User: A tryptophan on a helix stands out in this site on YaaA, an S4 domain-containing protein from the Terrabacteria group.

The target sequence is: MQIVKIDTPYITLGQLLKVLDVIQTGGQAKWFLAEHVVKVNGEEEDRRGRKIYPQDIVEIDGLEPVRVVAD

The starting antibody Fv is: VH: QVQLVQSGAEVKKPGSSVKVSCKASGGIFTDYDIHWVRQAPGQGLEWMGGIDPELGDADYNQRFKGRVTITADESTSTAYMELSSLRSEDTAVYYCARERSRGEEPGIFSYWGQGTLVTVSS VL: DIVMTQTPLSLSVTPGQPASISCRSSQSFPGKVIGRTLHWYLQKPGQSPQLLIYFISNRFSGVPDRFSGSGSGTDFTLKISRVEAEDVGVYYCMQASPYGYTFGQGTKLEIK

Computed backbone of the complex, before any changes:
Amino acid sequence: MQIVKIDTPYITLGQLLKVLDVIQTGGQAKWFLAEHVVKVNGEEEDRRGRKIYPQDIVEIDGLEPVRVVAD
Amino acid sequence: QVQLVQSGAEVKKPGSSVKVSCKASGGIFTDYDIHWVRQAPGQGLEWMGGIDPELGDADYNQRFKGRVTITADESTSTAYMELSSLRSEDTAVYYCARERSRGEEPGIFSYWGQGTLVTVSS
Amino acid sequence: DIVMTQTPLSLSVTPGQPASISCRSSQSFPGKVIGRTLHWYLQKPGQSPQLLIYFISNRFSGVPDRFSGSGSGTDFTLKISRVEAEDVGVYYCMQASPYGYTFGQGTKLEIK
């Protein structure tokens, strides 16, 4: 389980993908989400604007699961 | 319904800048990327860049070498394209276009603005 | 950089006859979505471009079924089974990718 700490009430899925260095720009998020399965708390998500809150678990194919936590 | 309405025609001198607006209606503004495409008289279409209004990130065609700045204002549902250091070769109609940025449908310019003629002359 | 090459650049068609426009990409992209991001637009005289066909073969809402798209890899084709007067204009293919959006040169369709 990889831990990502945030100091805001949430981050968007697109911002999380940038933090994890799987994309470089927001424009790439839509392409990544179209090509790869991403799940938030076990449910598939294709919105780059999906809000990710502390204690949410994000699964991205090819990476270990990510838990977002409050800093 | 979906509508993209652009600002009016402009006449500019070489070396100046122009800023064209594109007001979007229909749907949630941040669900869509806004792109800019230009067409010189008698020529084809050329992609200039686009913006993700959710993240505020823009991507650019390198042919413009940093002369283009694309921004978005969520509160007014408006995207902007600013082109600086204008040359006579920049005389063109400038279009905005909307791309759905979720699901398995990226890359599709489904709706276009009416176009804005920018004339650069001495 | 990707180059999209359309042929022919101009064509003149008798009403009711078929038309065919080819589009070739200088490279293809792997991926379930990226490999299929080839779209067709029509720009009628004095108008903005409009989407006709997306993802190679899907007709956009309101597009007549006389328009069809096909192709794979780097070679793509737009066909009009029976050309009508309202079909005049310039047809563009476009390939989209995470790296940019590239149009073909355009194909002007006229009625003879």
């Amino acid at each position: 389980m990889q831990i990502v700490k945030i100091d805001t009430p949430y981050i968007t899925l697109g911002q999380l993908l940038k933090v994890l260095d799987v994309i470089q720009t927001g424009g790439q998020a839509k392409w990544f989400l179209a090509e790869h399965v991403v799940k938030v708390n076990g449910e598939e998500e294709d919105r780059r604007g999906r809000k990710i809150y502390p204690q949410d678990i994000v699964e991205i194919d090819g990476l270990e699961p990510v838990r977002v936590v409050a800093d | 319904q979906v509508q993209l309405v652009q600002s009016g025609a402009e006449v500019k001198k070489p070396g100046s800048s122009v800023k064209v607006s594109c007001k979007a209606s229909g749907g949630i503004f941040t669900d869509y990327d806004i792109h800019w495409v230009r067409q010189a008289p008698g020529q084809g279409l050329e992609w200039m860049g686009g913006i993700d209004p959710e993240l505020g990130d823009a991507d650019y065609n390198q042919r413009f070498k940093g002369r283009v700045t694309i921004t978005a204002d969520e509160s007014t549902s408006t995207a902007y394209m600013e082109l600086s250091s204008l040359r006579s070769e920049d005389t063109a109609v400038y279009y905005c276009a909307r791309e759905r940025s979720r699901g398995e449908e990226p890359g599709i310019f489904s709706y276009w603005g009416q176009g804005t003629l920018v004339t650069v002359s001495s | 950089d990707i180059v999209m090459t359309q042929t022919p650049l101009s064509l003149s068609v008798t009403p009711g006859q078929p038309a065919s426009i080819s589009c070739r990409s200088s490279q293809s992209f792997p991926g379930k979505v990226i490999g299929r991001t080839l779209h067709w637009y029509l720009q009628k005289p004095g108008q903005s471009p409009q989407l006709l066909i997306y993802f190679i073969s899907n007709r956009f809402s309101g597009v007549p079924d006389r328009f069809s798209g096909s192709g794979s890899g780097t070679d793509f084709t737009l066909k009009i089974s029976r050309v009508e007067a309202e079909d005049v204009g310039v047809y563009y293919c476009m390939q989209a990718s995470p790296y940019g959006y590239t149009f073909g040169q355009g194909t002007k369709l006229e009625i003879k």

How do they meet?

Reply: All structures and binding effects here are inferred by computation, not measured. Numbering runs sequentially along each chain; antibody residues are marked heavy or light, and unmarked ones are the target's.

The light chain surrounds that tryptophan, W31, and hydrogen-bonds to E35 through its CDR-L1 backbone. Heavy D33, D52 and E99 form salt bridges in the basic patch of target K30 and R48. This design is our first template.

User: What does heavy E104S/light Y101D do?

Reply: It is predicted to weaken binding. Heavy S104 only grazes A34 and D46, while light 101 loses its faint contact with K30 and W31. An aromatic ring may suit that spot better, but the edits are not separated.

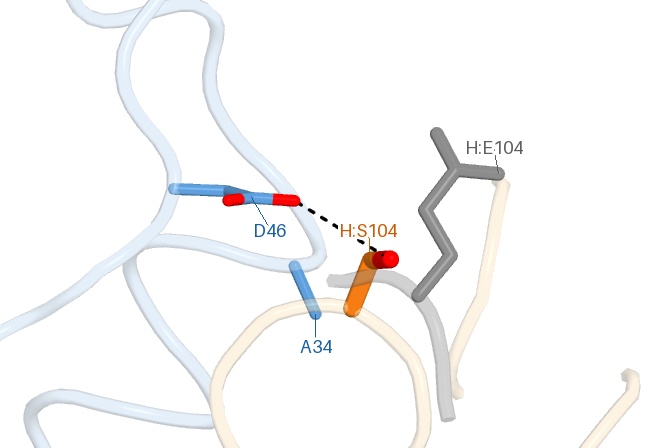
Heavy E104S near A34 and D46, with the old side chain gray, the new orange and target residues blue. Here and below, any dashes link polar atoms that lie close in one sampled model; the description keeps to bonds found in a majority of the models.

User: And heavy D52G/heavy P106I/light I34G?

Reply: Predicted affinity increases, and this mutant becomes the template. Heavy 52 gives up its salt bridge to R48, but heavy E54 takes it over. Heavy I106 lies against K30 and W31. Light G34 keeps the backbone bond to E35, while light V33 steps in against W31. No single edit can be credited.

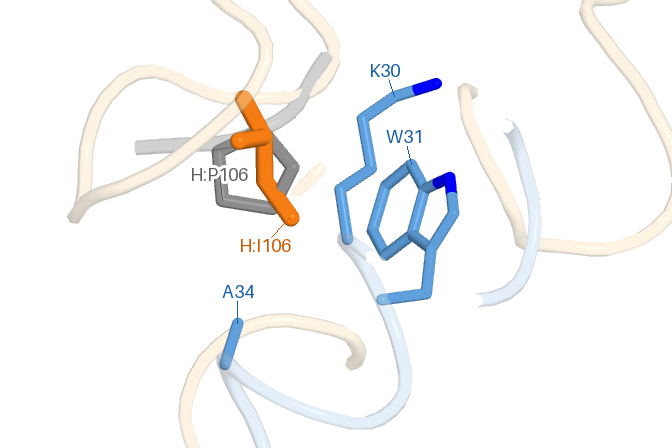
Heavy P106I beside K30, W31 and A34.

User: What about heavy G103S/light S97R?

Reply: Predicted affinity decreases. Heavy S103 adds hydrogen bonds to D46 and packing against L33 and A34, but heavy E104 now sits near the similarly charged D46, and light G34 loses its bond to E35. Those costs may outweigh the gains.

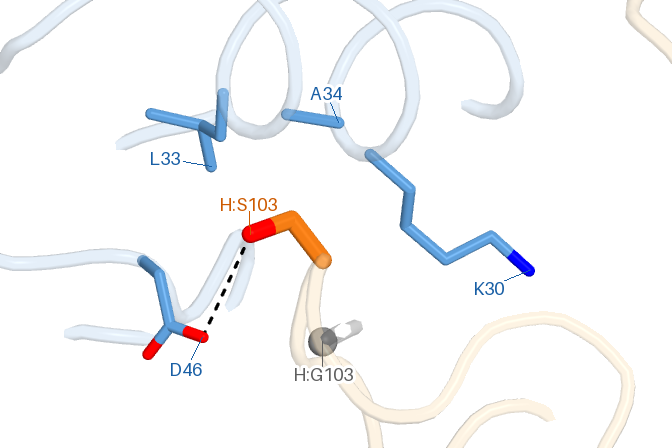
Heavy G103S with K30, L33, A34 and D46.

User: How does heavy I106K/light G34K fare?

Reply: It is predicted to weaken binding greatly. Light 33 and 34 both lose their backbone bonds to E35. Heavy K106 still packs against the helix, but puts a positive charge beside K30, probably a poor match.

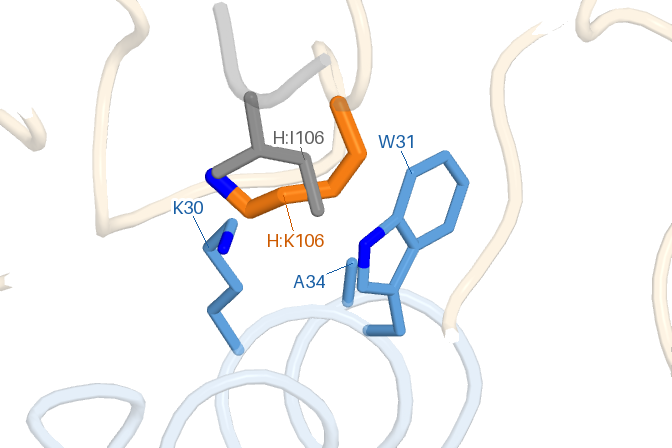
Heavy I106K beside K30, W31 and A34.

User: And heavy D33N/light P98L/light Y101F?

Reply: Predicted affinity decreases sharply. The complex cannot be modelled reliably, so the new contacts are unknown. One plausible cause is neutralizing heavy D33, which bridges K30 and R48 in the template.

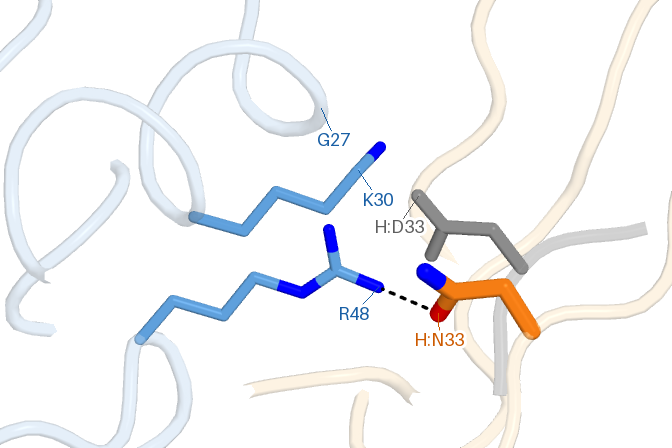
Heavy D33N with G27, K30 and R48.

User: What happens with heavy G52F/heavy E99A?

Reply: Predicted affinity is about the same, so the template stays. Heavy A99 forfeits the salt bridge to K30, while heavy F52 rests against R48. New packing may offset lost charge pairing.

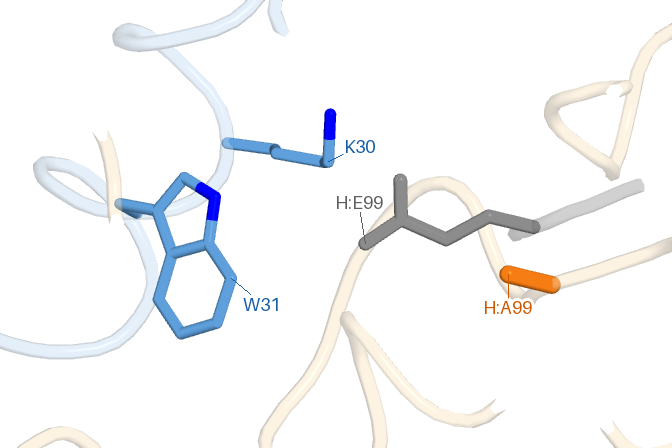
Heavy E99A near K30 and W31.

User: What about light S97R alone?

Reply: Predicted binding hardly changes, and the edit is not kept. Like serine, arginine only brushes W31. This points to heavy G103S, alone or in combination, as the liability in the earlier pair.

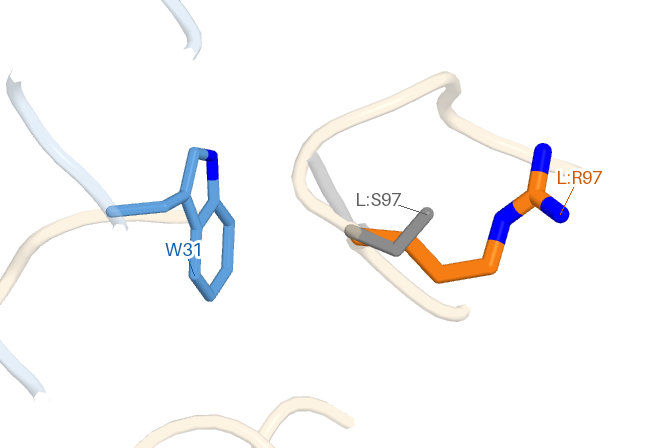
Light S97R near W31.

User: And heavy S101R?

Reply: This edit is predicted to weaken binding. Serine scarcely reaches K30 and R48, whereas arginine presses against both, and its charge probably repels R48.

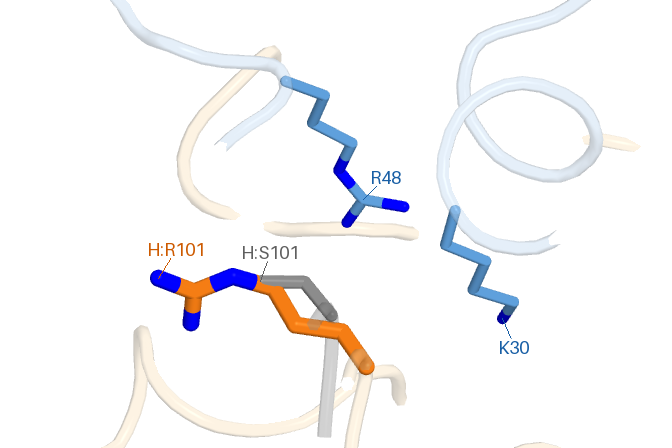
Heavy S101R with K30 and R48.

User: What does light T37N do?

Reply: It is predicted to strengthen binding and joins the template. Both side chains pack against W31. Elsewhere, heavy S101 gains a backbone bond to R48 and heavy L55 meets G49, but other contacts vanish, including heavy E54's bridge to R48. The contacts offer no clear explanation.

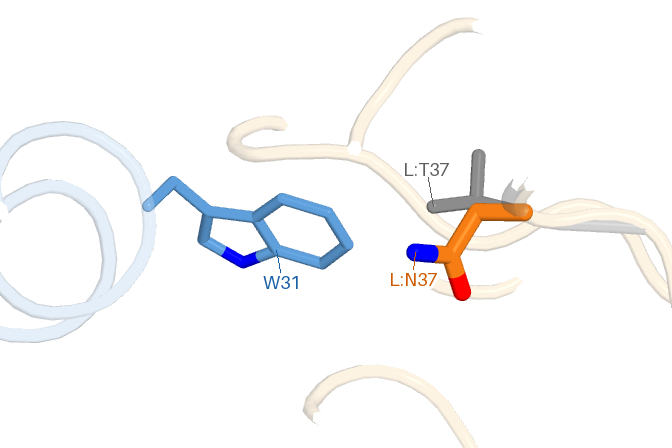
Light T37N beside W31.

User: How about heavy P53T/light A96G?

Reply: Predicted affinity increases, so both edits carry forward. Light G96 largely withdraws from W31, and light Y101 settles against the ring. Heavy 53 has no lasting target contact before or after, so any effect is presumably indirect, perhaps through the shape of CDR-H2.

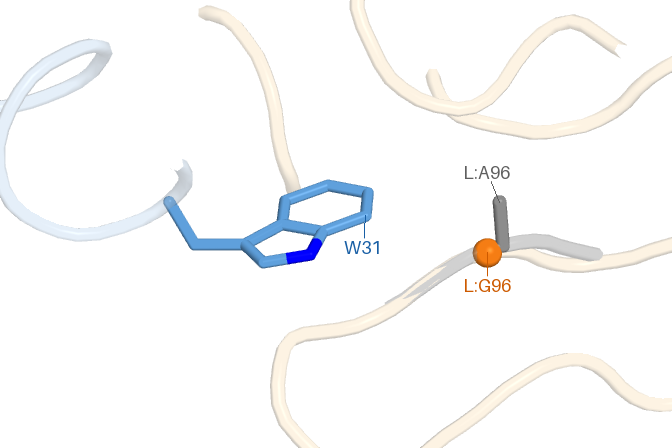
Light A96G beside W31.

User: And light V33I?

Reply: Predicted affinity holds about level, leaving the template unchanged. Isoleucine keeps valine's packing against W31, A34 and E35 and its backbone bond to E35. The extra carbon appears to add little.

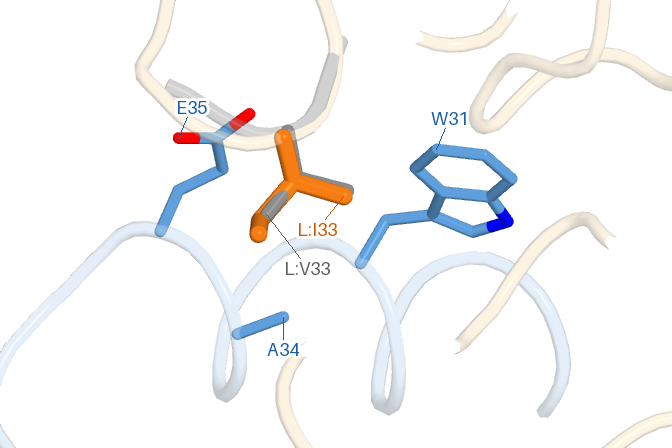
Light V33I with W31, A34 and E35.

User: What comes of heavy E54D/heavy R102N?

Reply: The pair is predicted to weaken binding. Heavy 102 trades its salt bridge with D46 for a hydrogen bond. The shorter acid at heavy 54 switches from R47 to R48, which loses its bonds to heavy D57 and heavy S101. Either edit could be responsible.

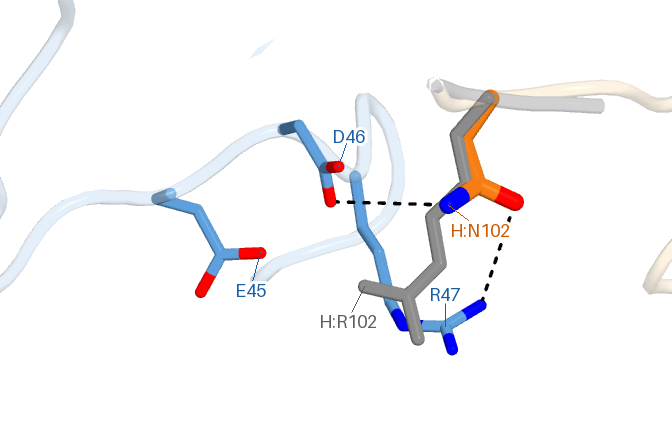
Heavy R102N near E45, D46 and R47.

User: And heavy S101Y?

Reply: Predicted affinity decreases steeply. Tyrosine lies against R48, but the backbone bond to that arginine disappears, as does heavy D57's salt bridge to it. Since heavy S101R also loses ground, this position probably needs a small side chain.

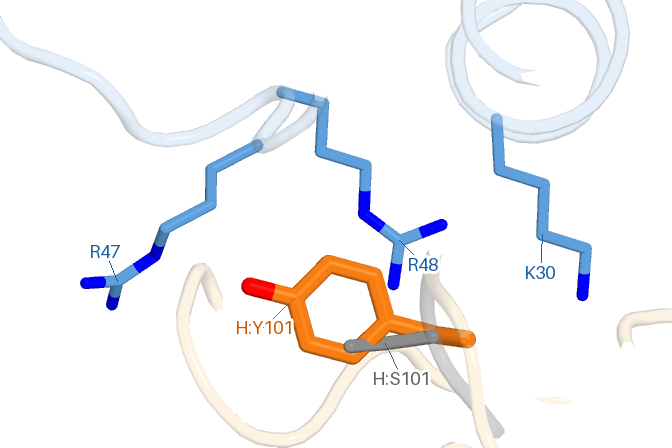
Heavy S101Y with K30, R47 and R48.

User: What about the reversal, light G96A?

Reply: Predicted binding is essentially unchanged, and the template keeps glycine. Alanine regains its packing against W31 as light Y101 loses its own. That suggests heavy P53T supplies most of the earlier pair's gain.

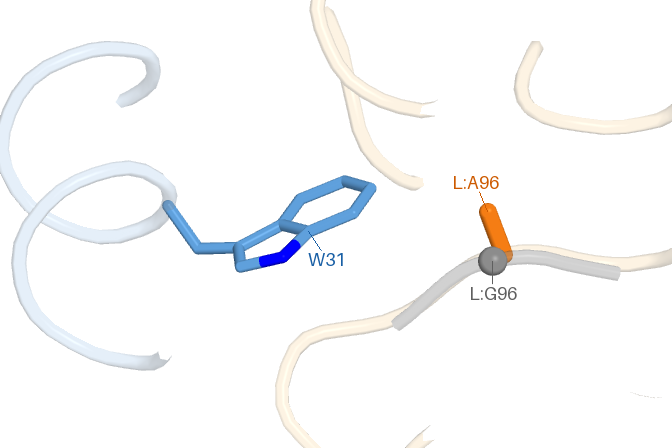
Light G96A beside W31.

User: How does heavy D57E/heavy G107H/light G96L do?

Reply: This mutant is predicted to weaken binding substantially. Heavy E57 leaves G26 and R48 for T12, heavy H107 meets A34, and light L96 presses against W31. The antibody shifts on the target, perhaps to fit three larger side chains, and heavy S101 loses its bond to R48.

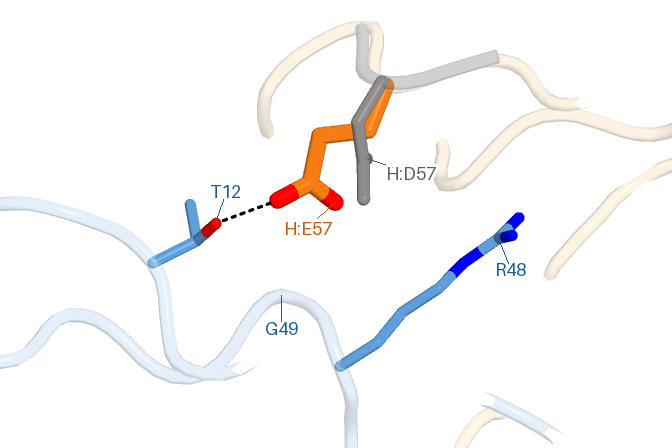
Heavy D57E near T12, R48 and G49, with the old binder laid onto the new pose.

User: And heavy D33G/heavy D57G?

Reply: There is a large decrease in predicted affinity. Heavy 33 loses its salt bridges to K30 and R48, and heavy 57 holds R48 only through its backbone. Heavy D59 picks up a bridge to R48, apparently too little to replace two acids.

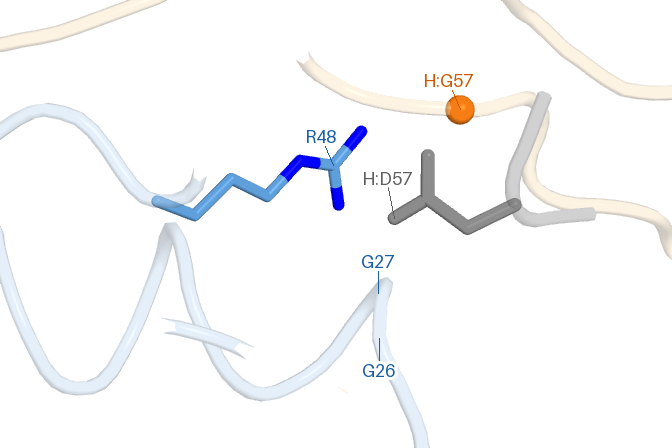
Heavy D57G with G26, G27 and R48.

User: What about heavy E54D/light V33N/light S97T?

Reply: Predicted affinity decreases. Light N33 adds a hydrogen bond to E35 but loses valine's nonpolar packing against W31 and A34. Light 97 drops its backbone bond to W31, and heavy D54 again pairs with R48 while heavy D57 lets go. Their separate effects are unknown.

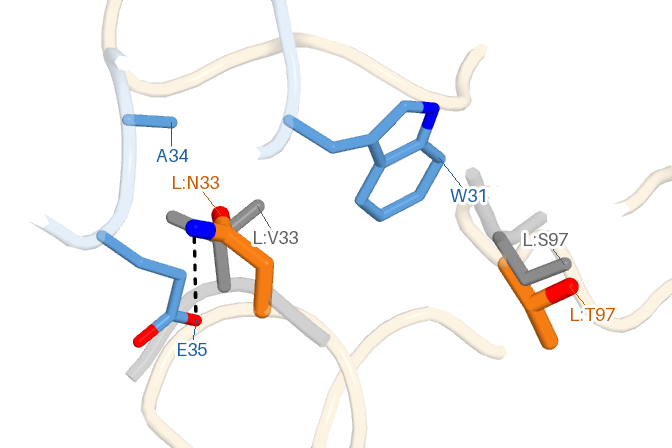
Light V33N/light S97T with W31, A34 and E35.

User: Which design is best overall?

Reply: The template carrying heavy D52G/P53T/P106I and light I34G/T37N/A96G. Its predicted affinity is far higher than the starting design's, and its interface is modelled with confidence.

Its sequence is: VH: QVQLVQSGAEVKKPGSSVKVSCKASGGIFTDYDIHWVRQAPGQGLEWMGGIGTELGDADYNQRFKGRVTITADESTSTAYMELSSLRSEDTAVYYCARERSRGEEIGIFSYWGQGTLVTVSS VL: DIVMTQTPLSLSVTPGQPASISCRSSQSFPGKVGGRNLHWYLQKPGQSPQLLIYFISNRFSGVPDRFSGSGSGTDFTLKISRVEAEDVGVYYCMQGSPYGYTFGQGTKLEIK

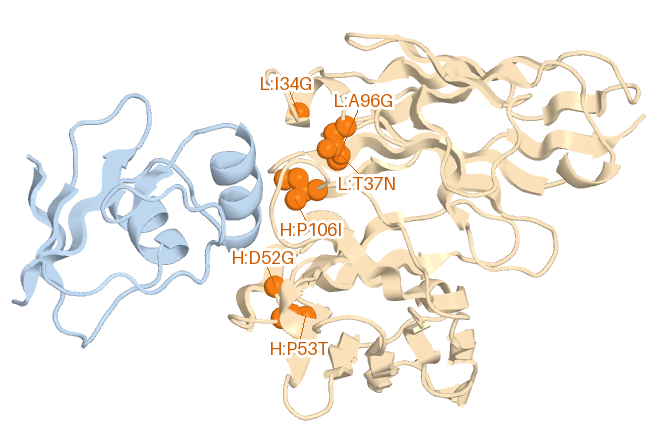
The final complex, with the target pale blue, the antibody pale orange and side chains that differ from the start as orange spheres.

User: So what does this target want from a binder?

Reply: The predictions favor acids around its basic patch: heavy D33 between K30 and R48, heavy D57 at R48 and heavy E54 at R47, with the basic heavy R102 facing D46. Not every salt bridge seems essential, since those at heavy 52 and 99 can go when other edits accompany the loss. Small serine is preferred at heavy 101, where the backbone bonds to R48, and threonine appears better than proline at heavy 53.

Around W31 and A34, they favor nonpolar packing from heavy I106 and light V33, with light P98 and light Y101 also against the tryptophan. Asparagine outperforms threonine at light 37, and the backbone of light 32 to 34 holds E35.

They argue against positive charge beside K30 or R48, bulk at heavy 101, stripping the acids from heavy 33 and 57 together, and edits that pull the CDR-L1 backbone away from E35.